Biochemist: The target is a DUF433 domain-containing protein from Rhodohalobacter: MAPGNNPIEKRKDVLGGTPVFKSTRVPVSTFFEYLELGHTINDFLNDFPTVSREQAIQVLEKFKDQLLQPQ

The starting nanobody, numbered sequentially along its chain, is: QVQLVESGGGSVQPGESLRLSCQASGRTSSINVMAWYRQAPGKQRELVARIIGSRLTEYGDSAWGRFTISRDNTRNTVYLQMTSLNVEDTAVYYCNGDNPYGPADEEIVDYWGRGTQVTVSS

The predicted pose of the binder on its target:
Amino acid sequence: MAPGNNPIEKRKDVLGGTPVFKSTRVPVSTFFEYLELGHTINDFLNDFPTVSREQAIQVLEKFKDQLLQPQ
Amino acid sequence: QVQLVESGGGSVQPGESLRLSCQASGRTSSINVMAWYRQAPGKQRELVARIIGSRLTEYGDSAWGRFTISRDNTRNTVYLQMTSLNVEDTAVYYCNGDNPYGPADEEIVDYWGRGTQVTVSS
Repeated sequence: MAPGNNPIEKRKDVLGGTPVFKSTRVPVSTFFEYLELGHTINDFLNDFPTVSREQAIQVLEKFKDQLLQPQ
Repeated sequence: QVQLVESGGGSVQPGESLRLSCQASGRTSSINVMAWYRQAPGKQRELVARIIGSRLTEYGDSAWGRFTISRDNTRNTVYLQMTSLNVEDTAVYYCNGDNPYGPADEEIVDYWGRGTQVTVSS
């Protein structure tokens, strides 16, 4: 993922440095909690409209890519 | 500007149930956390229940297992279903709305209703 296209941001002044979707105060963990409870990406986006679908998908792709990296 | 109006309070006997409602109006699109707090005479205001978005719930110690918070599909109304009420639940119940999970550059503002009285007595 190119540096300028990173969907995740950590800033000390946003929730104590918790990973959030870039340019938002929405924790990435909240997205995964929705999915873990069986809710859809659309349910999450409807509840947190400051996050775009592109950002949500980019987060999933980021973790997929990390899992597929050679060790 | 957001206005929060509570309803559903009243007097009941121990063991009975009540359902509180909080209706939000105005510019509500950024309110992504809703909560119920209560304050009994001589006590500090305490969290009863919180809902993040429309799916993630948290409960205060006094509410666990007896109360359920929920939010309707339009996201403008939040409910508190209270069961197995006892005299210690007597308090003014306040609705709170908050925007902690919005755009990074948006100011964080919270809103409070005027409260609804719940009285549990035999």

Structural biologist: Every structure and binding outcome here is a computational prediction, with nothing measured.

Biochemist: What does P100->L do in the binder's CDR3?

Structural biologist: It scores far above the start and becomes the working design. Leucine keeps proline's backbone hydrogen bond to target R25 and also reaches target L15. That added hydrophobic contact probably helps, though releasing proline's backbone constraint may contribute.

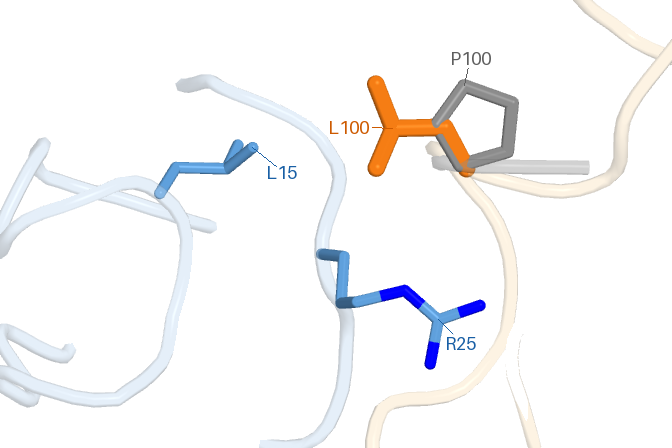
P100->L beside target L15 and R25, with the old side chain gray, the new one orange and target residues blue. These views use one predicted model apiece and draw its polar contacts as dashes; some don't hold up in repeat predictions, and the text doesn't count them.

Biochemist: What about L100->V + G102->R?

Structural biologist: This mutant scores far below the working design. Binder G102 had a backbone-to-backbone hydrogen bond with target R25, and a bulky, positive arginine might be unwelcome there. The binder cannot be placed reliably, however, so its new contacts are unknown.

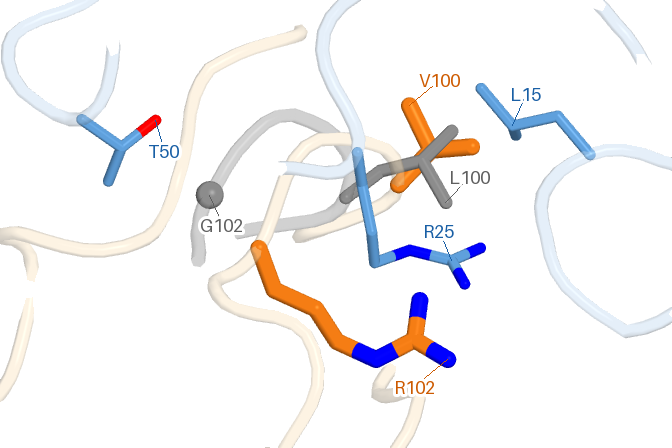
L100->V + G102->R near target L15, R25 and T50.

Biochemist: And G53->T + L100->V + Y101->D?

Structural biologist: It lands far below, with no dependable binding geometry. In the working design, CDR2's G53 grazes target Y34, D47 and F48, while Y101 rests against target L15, V26, P27 and F48. Crowding or lost hydrophobic contact could each be responsible.

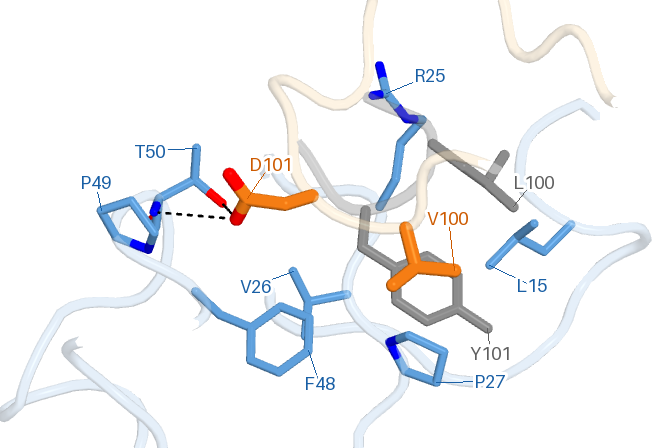
Y101->D and L100->V with target L15, R25, V26, P27, F48, P49 and T50.

Biochemist: How does S54->Y + L100->F + G102->V fare?

Structural biologist: The score falls far below the working design's. All three positions held backbone hydrogen bonds, S54 with target Y34 and D47, the others with target R25. Larger side chains might disrupt these, but the predicted arrangement is too uncertain to tell.

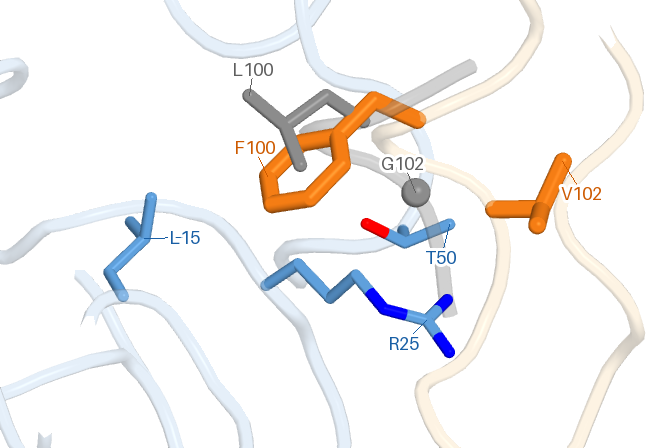
L100->F and G102->V near target L15, R25 and T50.

Biochemist: What happens with Y101->D alone?

Structural biologist: It scores far below. Aspartate forms hydrogen bonds with target R25 and T50 and still meets F48, but loses L15, V26 and P27. Binder S54 also gives up hydrogen bonds. The new polar contacts apparently cannot replace an aromatic ring covering a hydrophobic patch.

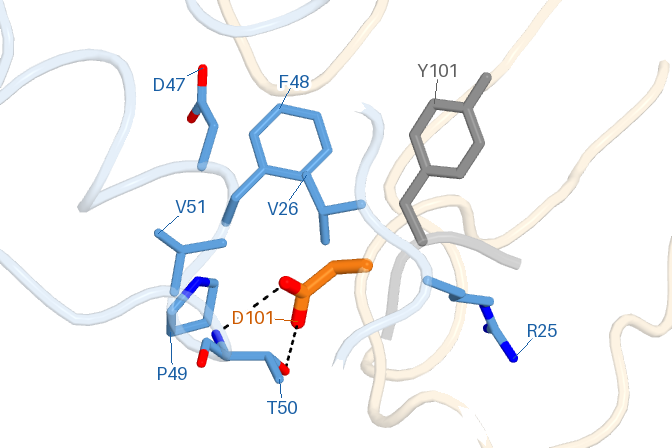
Y101->D among target R25, V26, D47, F48, P49, T50 and V51.

Biochemist: What about G102->R + A104->G?

Structural biologist: This pair comes in far below the working design, without a trustworthy placement. Binder A104 lay against target S23 and T24, sharing a backbone hydrogen bond with S23. Glycine removes its methyl and may loosen the loop, though G102->R could also explain the drop.

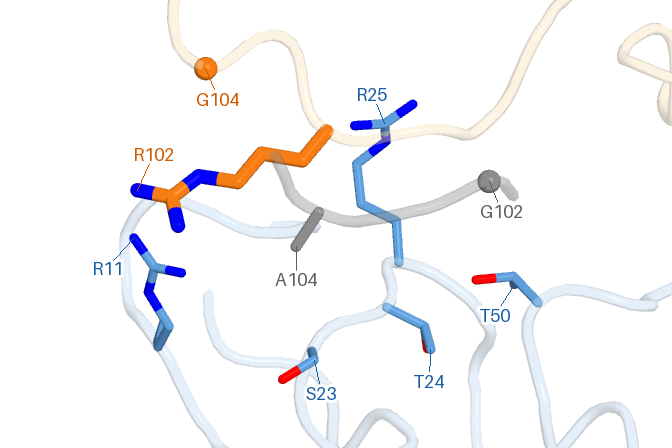
G102->R + A104->G laid onto the earlier design's pose, near target R11, S23, T24, R25 and T50.

Biochemist: And N32->I + L100->V?

Structural biologist: That scores below the working design. In CDR1, isoleucine touches target F48 as asparagine did. The shorter valine keeps the backbone bond to target R25 but no longer reaches L15, a plausible cost despite new hydrogen bonds elsewhere.

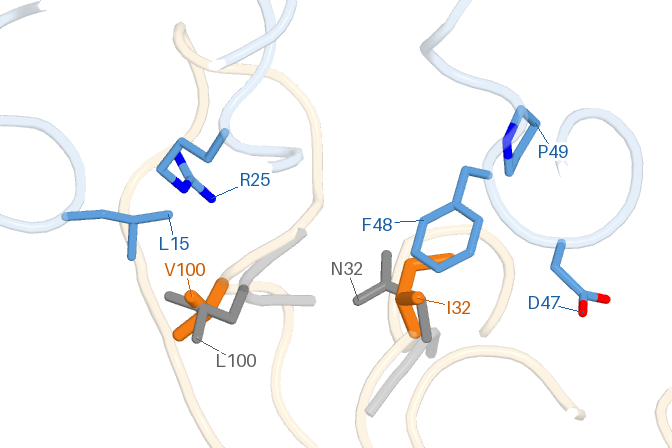
N32->I + L100->V with target L15, R25, D47, F48 and P49.

Biochemist: How does V33->I + S54->T + I108->L do?

Structural biologist: It scores above and takes over as the working design. Threonine preserves serine's hydrogen bonds to target Y34 and D47 and nestles against D47. Binder position 33 has no steady target contact either way, and L108 leans on target R25 as isoleucine did. No single substitution can take the credit.

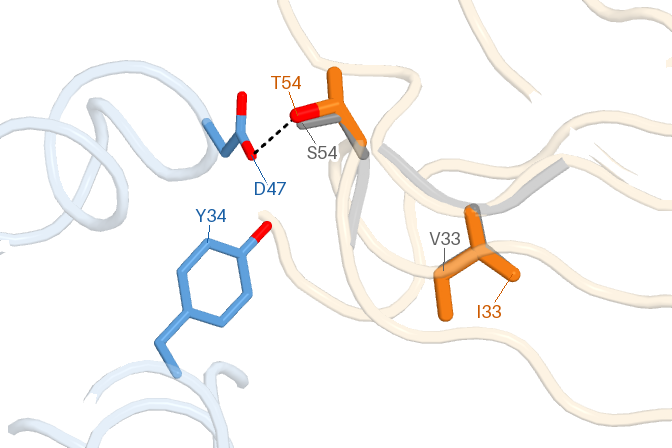
S54->T and V33->I with target Y34 and D47.

Biochemist: What about R55->F + D98->N?

Structural biologist: Scoring above the working design, this mutant replaces it. In CDR2, phenylalanine gives up arginine's salt bridge to target D43 and hydrogen bond to H39, but still lies against Y34, H39 and D43. Neighboring binder L56 gains target L37. An aromatic ring may suit those target rings, although CDR3's D98->N, which removes a charge without steady target contact, could also contribute.

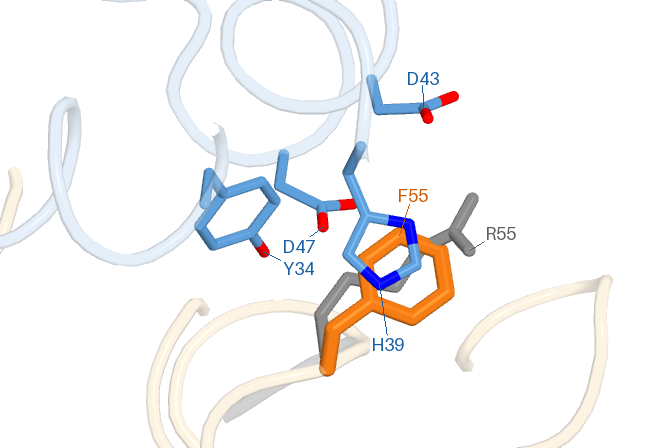
R55->F beside target Y34, H39, D43 and D47.

Biochemist: And T54->S + F55->R + L100->A?

Structural biologist: The result is below the working design. Serine keeps threonine's hydrogen bonds and arginine regains its salt bridge with target D43, but alanine loses target L15 and binder L56 loses target L37. The restored salt bridge seems not to compensate for the lost hydrophobic contact.

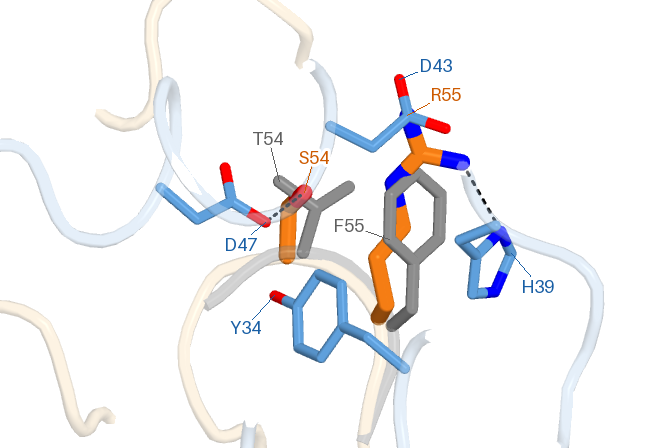
F55->R and T54->S with target Y34, H39, D43 and D47.

Biochemist: What does T54->S do by itself?

Structural biologist: It scores about level, so T54 stays. Both residues make the same hydrogen bonds to target Y34 and D47. Threonine's methyl appears dispensable, which suggests that the previous mutant's drop comes from its other substitutions.

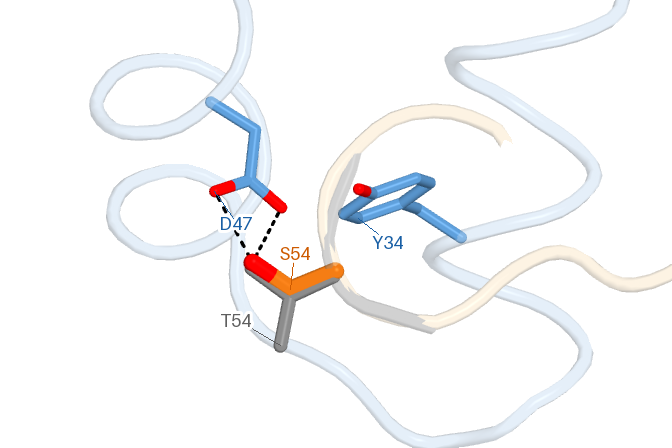
T54->S beside target Y34 and D47.

Biochemist: How about T54->N + Y101->H?

Structural biologist: This one scores below the working design. Asparagine retains the hydrogen bonds, and histidine meets target V26, P27 and F48 as tyrosine did, though binder N32 loses target F48. A smaller, more polar ring may cover the patch less well, but the contacts do not settle the cause.

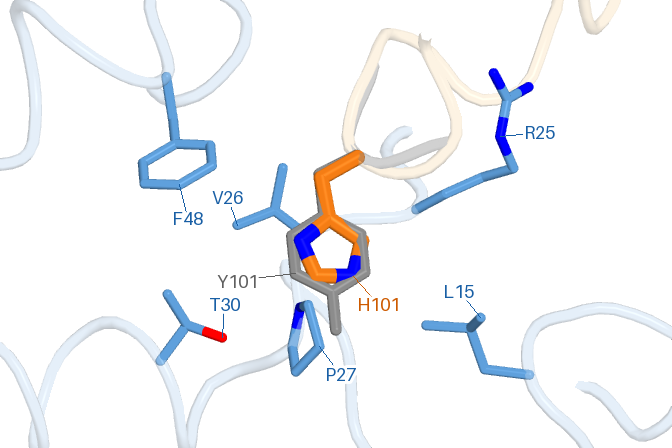
Y101->H with target L15, R25, V26, P27, T30 and F48.

Biochemist: And F55->H + G102->S?

Structural biologist: The score drops below the working design's. Histidine keeps target Y34 and H39 but loses D43, while serine preserves the backbone bond to target R25. Either reduced contact at 55 or glycine's lost flexibility at 102 could account for it.

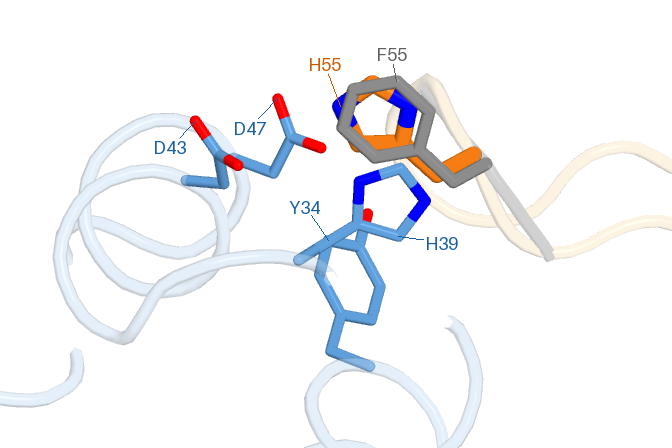
F55->H beside target Y34, H39, D43 and D47.

Biochemist: What does L56->A do?

Structural biologist: The score is essentially unchanged, and L56 stays. Leucine touches target T30, E33, Y34 and L37, whereas alanine reaches only E33. Either those contacts contribute little, or binder Y101 regaining target L15 offsets their loss.

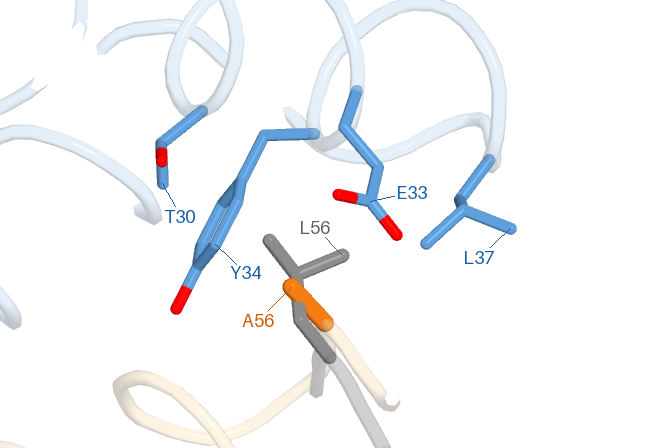
L56->A beside target T30, E33, Y34 and L37.

Biochemist: What about G53->Y + L56->Y + Y101->V?

Structural biologist: It scores far below, and no reliable complex emerges. Two tyrosines may crowd CDR2 near target Y34, while valine removes the ring that covered target V26, P27 and F48. Their effects cannot be separated.

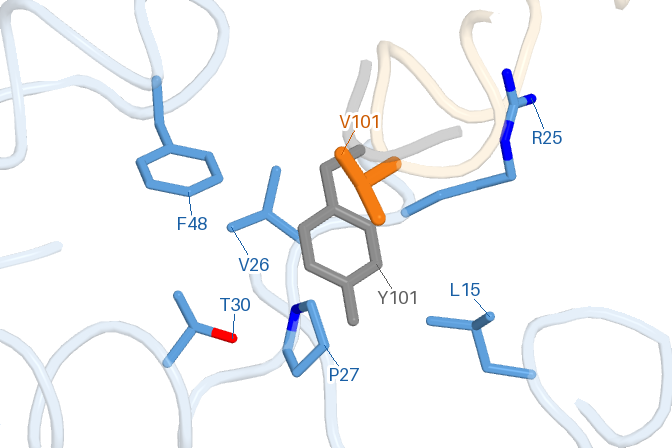
Y101->V with target L15, R25, V26, P27, T30 and F48.

Biochemist: And F55->H + L56->R + A104->G?

Structural biologist: This mutant sits far below the working design. Histidine again loses target D43. Arginine gains a salt bridge with target E33 but leaves T30, Y34 and L37. Glycine keeps its backbone bond to target S23, yet loses alanine's close fit against S23 and T24 and its bond to R25. Together, these losses probably outweigh the salt bridge.

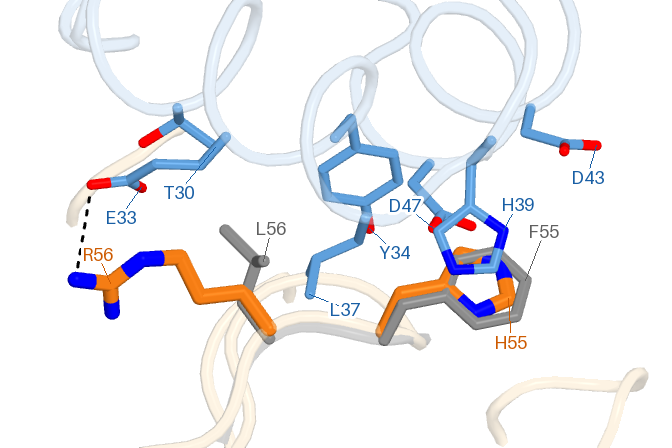
F55->H and L56->R with target T30, E33, Y34, L37, H39, D43 and D47.

Biochemist: Which design is best overall?

Structural biologist: The one carrying V33->I + S54->T + R55->F + D98->N + P100->L + I108->L. It scores far above the start, with a confidently predicted interface.

Its sequence is: QVQLVESGGGSVQPGESLRLSCQASGRTSSINIMAWYRQAPGKQRELVARIIGTFLTEYGDSAWGRFTISRDNTRNTVYLQMTSLNVEDTAVYYCNGNNLYGPADEELVDYWGRGTQVTVSS

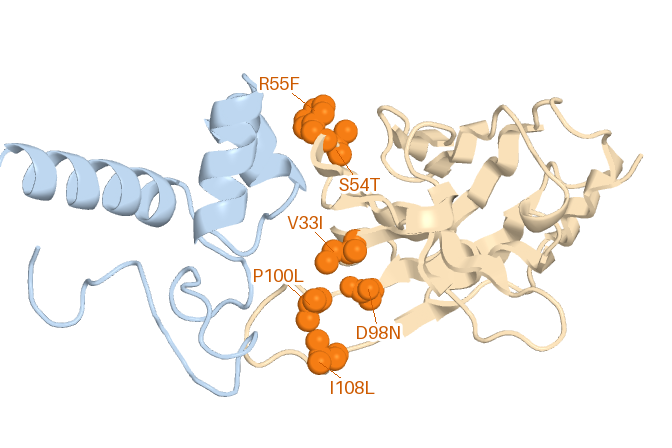
The final complex, with the target pale blue, the binder pale orange and side chains changed from the start as orange spheres.

Biochemist: What does this target want from a binder?

Structural biologist: The predictions favor a CDR3 whose backbone hydrogen-bonds to target R25 and S23, with hydrophobic side chains alongside. The clearest preferences are leucine at binder 100, reaching target L15, and tyrosine at 101, covering target V26, P27 and F48. G102 and A104 look worth keeping, although they change only alongside other substitutions.

In CDR2, the predictions favor serine or threonine at 54, bonding to target Y34 and D47, and more tentatively phenylalanine at 55, against target Y34, H39 and D43. Position 56 tolerates leucine or alanine. Framework R75 contributes a salt bridge to target D47.

They argue against aspartate at 101 and, less firmly, against shortening residue 100, enlarging the glycines at 53 and 102, or trading hydrophobic contact for a salt bridge.